# Fitting a nanobody to a strand edge and helix on an Omnitrophota cytotoxin

This site asks a binder to satisfy backbone hydrogen bonds, cover hydrophobic side chains and accommodate both kinds of charge on one surface. The target is a cytotoxin from an unclassified Candidatus Omnitrophota organism, possibly one domain of the protein. It presents a strand edge with basic residues nearby, beside a helix that mixes aromatic rings with glutamates.

Target sequence: MIKRIILADPLKKKLKDKKALPQQVKEKFCWCIERLFENDNRPSLRNKKIQGTENYWEFSITMNYRCVYRKDQDTAFILEIGKHEDVF

Starting nanobody: QVKLQESGGGLVQPGGSLRLSCASSVPVRSIITMGWYRQAPGKQRELVAGIMKDVFTMYADSVKGRFTISRDDAKNTVFLQMNSLTTEDTAVYYCNALRLRDNEISRYWGQGTQVTVSS

The two are predicted to dock like this:
Amino acid sequence: MIKRIILADPLKKKLKDKKALPQQVKEKFCWCIERLFENDNRPSLRNKKIQGTENYWEFSITMNYRCVYRKDQDTAFILEIGKHEDVF
Amino acid sequence: QVKLQESGGGLVQPGGSLRLSCASSVPVRSIITMGWYRQAPGKQRELVAGIMKDVFTMYADSVKGRFTISRDDAKNTVFLQMNSLTTEDTAVYYCNALRLRDNEISRYWGQGTQVTVSS
């Protein structure tokens, strides 16, 4: 179970930028963080491990936006939010 | 450290109303989201309602149209107005908060307040 969530500095700057991400995406991201803390064996957030990686995961914020994070024990390092084609 | 104090729970008849309050030891404007979870006996804890800033809200489907979450920055308090209550709303209600400090998001919980809907 995730106990700590750390934002990478570039993402923190992107979230503060009024133009970098739609406001609706920023708001829904915060609700996804709520779900990430509630993560158990249930697929409520629809997490999936990124194929070909050791500890990288993704979840959908909206139909078009994805969040990539690295999971290390009980800590999630949130690395990037972007459009599906831009993140992969 | 954020401390959250719930109040306003109690016994009410079906169709009745209750208003829950959650006071925060820090300014609520410094908190990303505040919200309410509930846990009925033998069930998992579930999100009921959440609020970010004064206007962006989220509700569980089972409470949409009946419950309203709001925020009062001057009182450092979040409220949950619960109308048209049914016995299925009986649970312990927990306030929670997500706070970003530096680069870390931390979650905080209140102690819970009992809501009982019974005829």
């Amino acid at each position: 179970m995730i106990k700590r969530i750390i934002l990478a500095d570039p993402l923190k700057k992107k979230l503060k930028d009024k133009k970098a991400l739609p406001q609706q995406v920023k708001e829904k991201f915060c609700w996804c963080i709520e779900r990430l803390f509630e993560n158990d064996n249930r697929p409520s957030l629809r997490n999936k491990k990124i194929q070909g990686t050791e500890n990288y995961w993704e979840f959908s914020i909206t139909m078009n936006y994805r969040c990539v994070y690295r999971k290390d024990q009980d800590t999630a390092f949130i690395l990037e939010i972007g459009k599906h084609e831009d993140v992969f | 450290q954020v401390k959250l104090q719930e109040s306003g729970g109690g016994l009410v008849q079906p169709g009745g109303s209750l208003r829950l309050s959650c006071a925060s030891s820090v300014p609520v404007r410094s908190i990303i989201t505040m919200g309410w979870y509930r846990q009925a006996p033998g069930k998992q804890r579930e999100l009921v309602a959440g609020i970010m800033k004064d206007v962006f809200t989220m509700y569980a489907d089972s409470v949409k149209g009946r419950f309203t979450i709001s925020r009062d920055d001057a009182k450092n308090t979040v409220f949950l107005q619960m109308n048209s209550l049914t016995t299925e709303d009986t649970a312990v209600y927990y306030c929670n908060a997500l706070r970003l400090r530096d680069n870390e998001i931390s979650r905080y919980w209140g102690q819970g307040t009992q809501v009982t809907v019974s005829s």

Numbering runs sequentially along each chain and follows no antibody scheme. All structures and outcomes here are computed, and none has been checked by experiment. Each design is compared with the parent sequence, meaning the best one so far.

## 1. I105M

I105M, in CDR3, is predicted to be strongly deleterious. In the parent sequence, I105 pairs its backbone with target I5 and rests its side chain among target I5, L7, I33 and F37, bridging strand and helix. With methionine, no reliable complex emerges. The groove probably suits a compact, branched side chain better than a long, flexible one, and I105 stays.

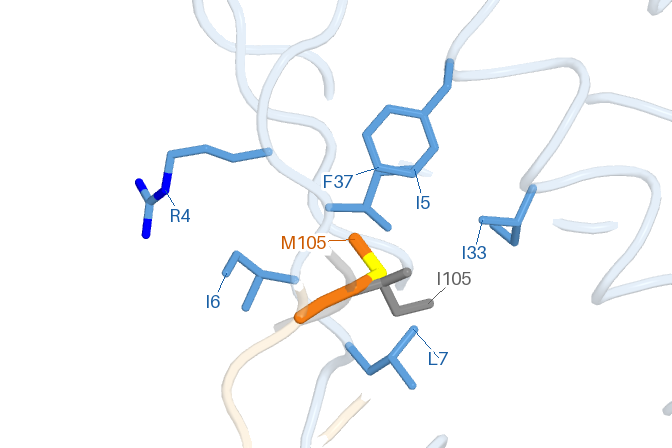
I105M laid onto the parent's pose near target R4, I5, I6, L7, I33 and F37, with the old side chain gray, the new one orange and target residues blue. Throughout, dashed lines are the polar contacts of just the one model drawn; some don't hold up in repeat predictions, and the text doesn't count them.

## 2. D102G

The calculation favors D102G in CDR3. The aspartate has no lasting contact with the target, whereas the glycine backbone hydrogen-bonds to target K12. Glycine's conformational freedom may let the loop turn a carbonyl toward the lysine. D102G joins the parent sequence.

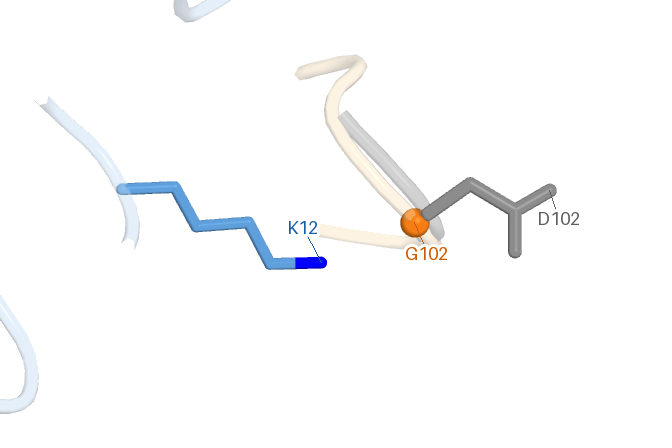
D102G beside target K12.

## 3. S106L

With S106L in CDR3, the nanobody is a better predicted binder. Neither residue steadily touches the target, and packing is lost between binder Y37 and target E34 and between binder I105 and target F37. The contacts therefore do not explain the gain. S106L is carried forward.

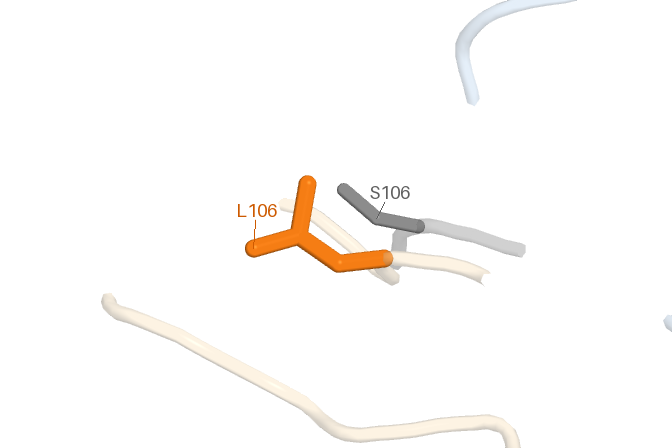
S106L, with no target residue close enough to be drawn.

## 4. N103S

N103S, also in CDR3, is heavily disfavored by the calculation. The asparagine pairs backbone to backbone with target L7, while its side chain hydrogen-bonds to the L7 backbone and to target D9. Serine keeps the pairing and the D9 bond and adds one to target K12, and binder L47 gains contact with target W31. What disappears is the side-chain bond to the L7 backbone, suggesting that the amide's reach to the strand edge matters more than these additions. N103 is retained.

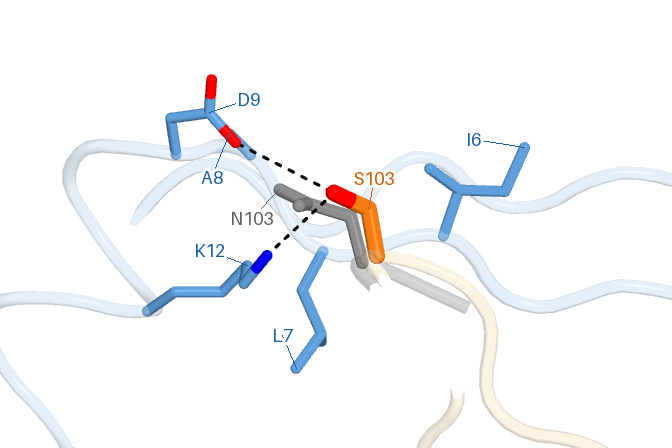
N103S with target I6, L7, A8, D9 and K12.

## 5. T33S

In CDR1, T33S is predicted to be neutral. Threonine lies against target W31 and hydrogen-bonds to target E34, while serine only grazes E34. The thinner contact carries no evident cost, so those interactions may contribute little here. The parent sequence keeps T33.

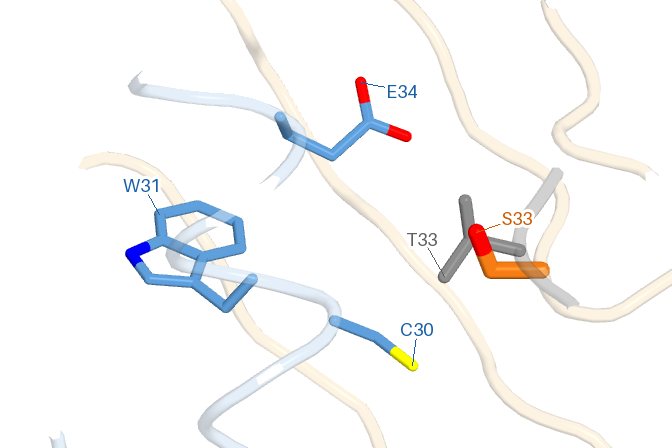
T33S near target C30, W31 and E34.

## 6. F56G/R107P

F56G/R107P is expected to give a weaker binder. In CDR2, F56 covers target E27; glycine merely brushes target W31, and binder V55 takes over at E27. In CDR3, R107 lies along target F37 and E38 and forms a salt bridge with E38. Proline contacts target K3 and F37 but offers no charge.

The salt bridge from binder R45 to target E38 also goes, although binder Y37 and L47 gain hydrogen bonds to the helix. Lost charge pairing is a plausible cause, but it cannot be separated from removal of the ring. Neither substitution is kept.

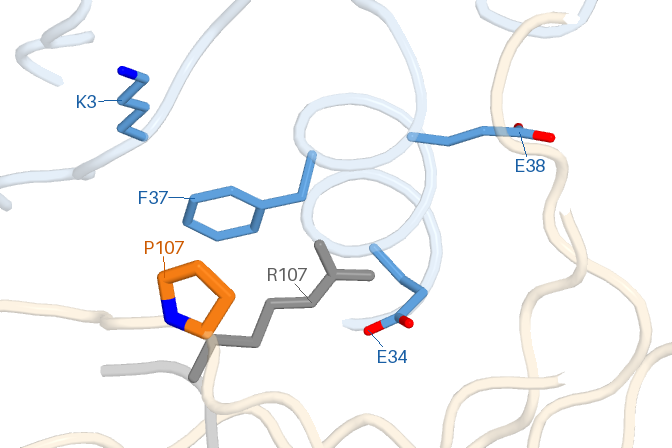
R107P with target K3, E34, F37 and E38.

## 7. M58N/E104V

Together, M58N/E104V is predicted to be beneficial. At CDR2 position 58, asparagine sits against target W31 as methionine does. In CDR3, E104 has a salt bridge to target R4 and touches target I6, and valine trades these for packing against R4. Nearby, binder L98, I105 and L106 gain contacts with target I33, F37 and R4, respectively.

Valine's preference for extended backbones may seat CDR3 better along the target strand, though either substitution could be responsible. Both enter the parent sequence.

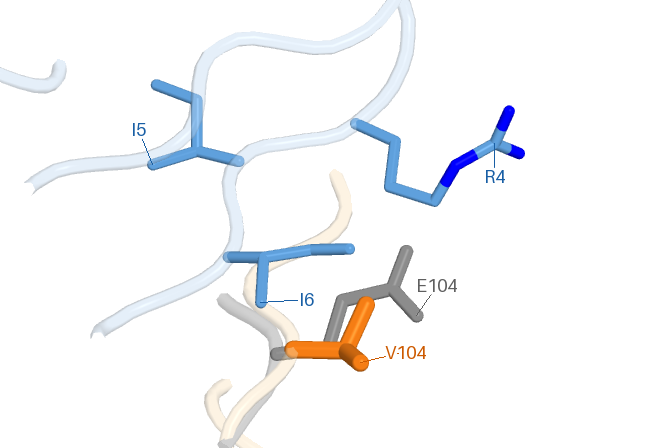
E104V alongside target R4, I5 and I6.

## 8. N103S/R107E

The CDR3 pair N103S/R107E makes a far poorer predicted binder. In the parent sequence, N103 hydrogen-bonds to target L7, D9 and K12, while R107 engages target F37 and pairs with target E38. The variant cannot be placed with confidence. N103S is already damaging alone in design 4, and a glutamate near E38 may add repulsion. Both substitutions are dropped.

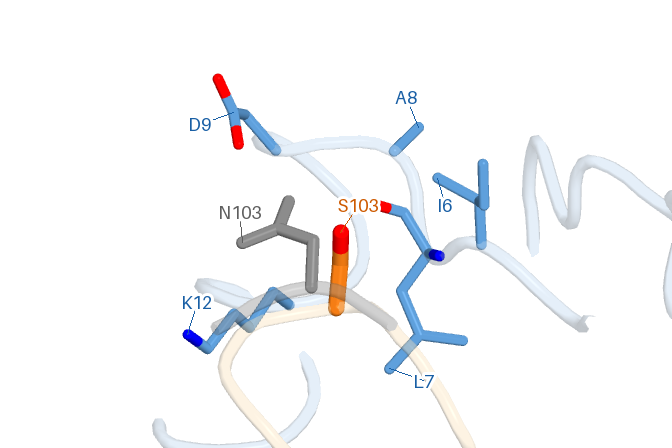
N103S laid onto the parent's pose, with target I6, L7, A8, D9 and K12.

## 9. N103M

The calculation strongly disfavors N103M. No dependable binding geometry is found, so there are no new contacts to inspect. Methionine cannot reproduce asparagine's side-chain hydrogen bonds around target L7, D9 and K12. Taken with the serine result, this suggests that the position needs both polarity and suitable reach. N103 stays.

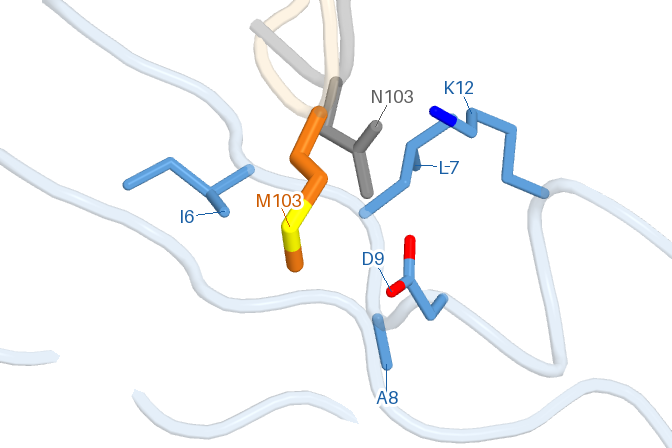
N103M near target I6, L7, A8, D9 and K12.

## 10. G50Y/L98F

G50Y/L98F is expected to be a much weaker binder. In the parent sequence, G50 of CDR2 just reaches target W31, and L98 of CDR3 fits against target I33, E34 and F37. The variant yields no trustworthy complex. Both substitutions add bulk facing the helix, so crowding is a reasonable inference, without showing which ring is at fault. Neither is adopted.

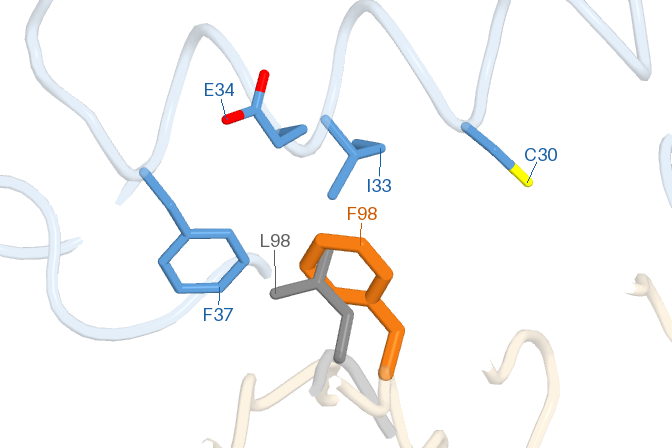
L98F with target C30, I33, E34 and F37.

## 11. I32F/M52S

I32F/M52S is favored by the calculation. In CDR1, I32 contacts only target C30, whereas phenylalanine spreads over target F29, C30 and I33. In CDR2, M52 spans target E27, C30 and W31, and serine keeps only W31. Binder F56 gains contact with target Q23, while binder I105 loses target I33.

The ring may cover the hydrophobic helix face more fully, with serine making room around C30, but the two effects are not isolated. Both substitutions are carried forward.

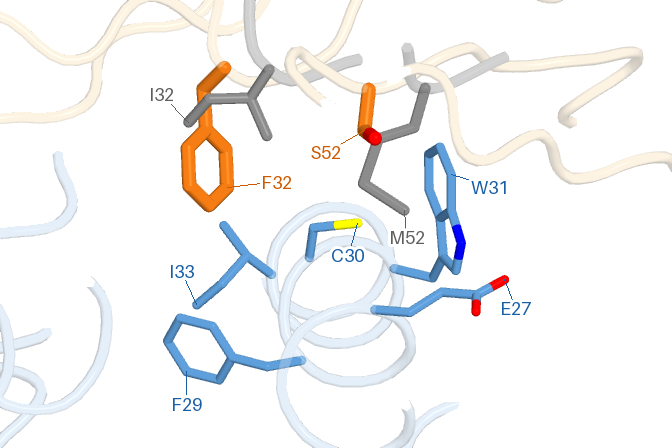
I32F/M52S with target E27, F29, C30, W31 and I33.

## 12. V104I

V104I leaves predicted binding essentially unchanged. Valine at this CDR3 position leans on target R4, while isoleucine only skims target I5 and I6. Both are β-branched, so support for an extended backbone may matter more than the particular contact. V104 remains.

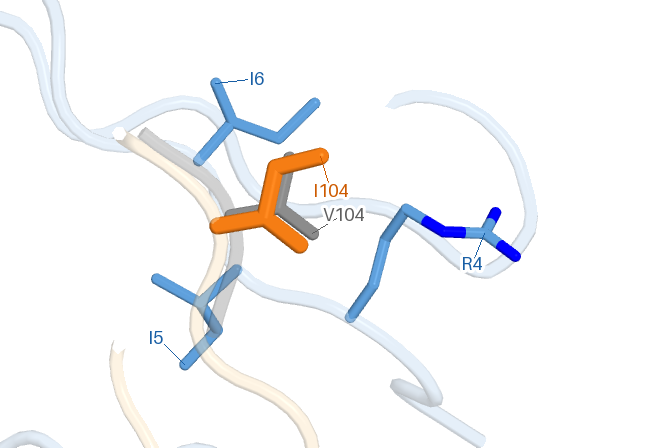
V104I beside target R4, I5 and I6.

## 13. L98F/G102D

L98F/G102D, both in CDR3, is predicted to be highly deleterious. Phenylalanine touches target E34 and F37 just as leucine does, but binder T33 loses its hydrogen bond to E34, and the packing of binder Y37 shifts from target E38 to E34. Restoring aspartate at 102 removes the backbone bond to target K12.

This reverses the favorable change of design 2, and the ring may also disturb its neighbors. Their shares of the loss are unknown, and the parent sequence stands.

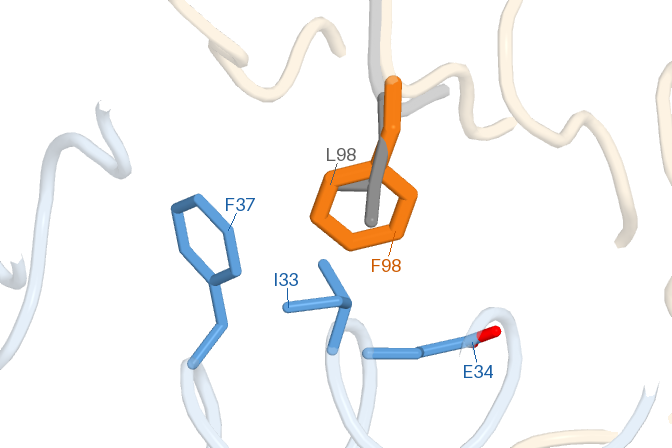
L98F against target I33, E34 and F37.

## 14. L106I

The calculation is indifferent to L106I in CDR3. Leucine now rests on target R4, whereas isoleucine makes only glancing contact with target K3 and F37. As in design 3, the outcome does not track direct contacts, and either aliphatic residue seems acceptable. L106 is kept.

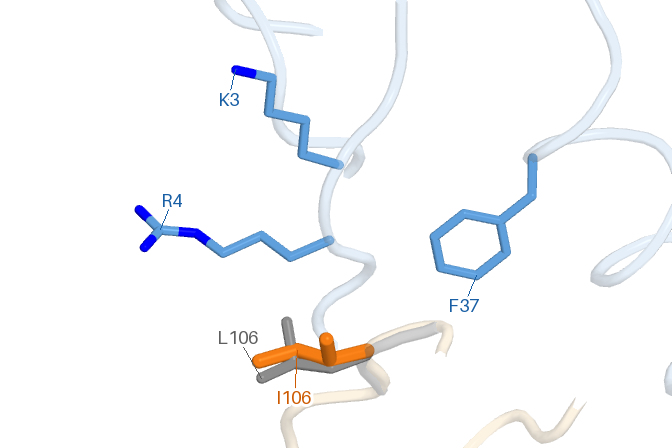
L106I near target K3, R4 and F37.

## 15. I51P/F56K

With I51P/F56K in CDR2, the design is a much poorer predicted binder. Position 51 hardly meets the target with either residue. F56 lies across target Q23 and E27, while lysine scarcely reaches E27 despite its complementary charge.

CDR1 also loosens: binder F32 loses target F29 and I33, and binder T33 loses target W31. New packing of binder V55 on target E27 and binder N103 on target L7 does not compensate. Proline may distort the nanobody strand that supports this surface, although losing the ring could also contribute. Both are discarded.

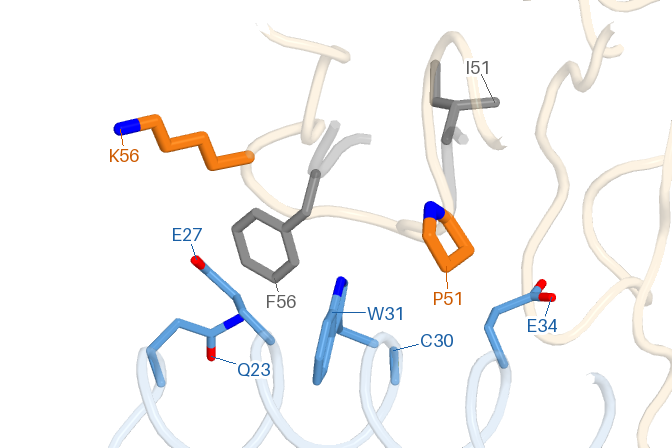
I51P/F56K with target Q23, E27, C30, W31 and E34.

## 16. L106S/R107P

L106S/R107P, in CDR3, is disfavored by the calculation. Serine exchanges leucine's packing on target R4 for faint contact with target R4 and F37. Proline still meets F37 but forfeits the salt bridge to target E38, and binder L100 loses target L7. The result agrees with designs 3 and 6 without isolating either substitution, and neither is kept.

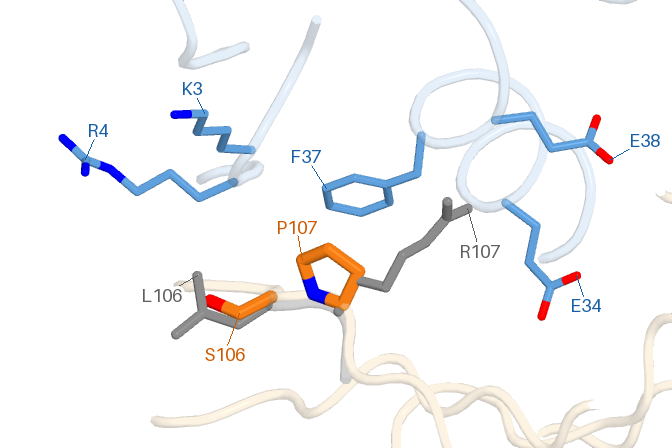
L106S/R107P with target K3, R4, E34, F37 and E38.

## The resulting nanobody

Design 11 is the best overall. It carries I32F/M52S/M58N/D102G/E104V/S106L, has a confidently modelled interface and is a far better predicted binder than the starting nanobody.

Final sequence: QVKLQESGGGLVQPGGSLRLSCASSVPVRSIFTMGWYRQAPGKQRELVAGISKDVFTNYADSVKGRFTISRDDAKNTVFLQMNSLTTEDTAVYYCNALRLRGNVILRYWGQGTQVTVSS

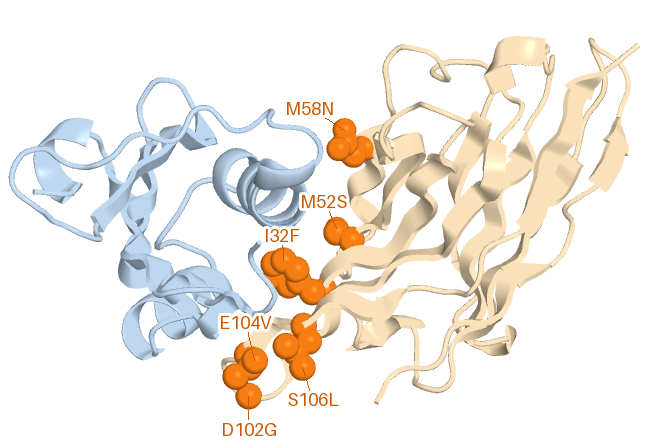
The whole final complex, with the target pale blue, the binder pale orange and side chains that differ from the start as orange spheres.

## What this target wants

Along the target strand, the predictions favor a CDR3 that pairs its backbone with target I5 and L7. Single substitutions give the clearest evidence: asparagine at binder 103 for the strand edge, isoleucine at 105 for the hydrophobic groove, and glycine at 102, whose backbone meets target K12. Binder positions 104 and 106 accept the aliphatic residues tried, and a salt bridge to target R4 appears dispensable.

On the helix, the favored arrangement places binder F32 over target F29, C30 and I33, binder L98 against target E34 and F37, and binder F56 across target Q23 and E27. Small polar residues at binder 52 and 58 meet target W31. Binder T33 and Y37 hydrogen-bond to target E34, though serine is tolerated at 33, and binder R45 and R107 pair with target E38. These preferences are less certain, since most rest on paired substitutions or on contacts alone.

The predictions argue against serine or methionine at binder 103, methionine at 105 and aspartate at 102. On the evidence of pairs, they also discourage aromatic bulk at 50 and 98, proline at 51, loss of the ring at 56 and loss of the positive charge at 107.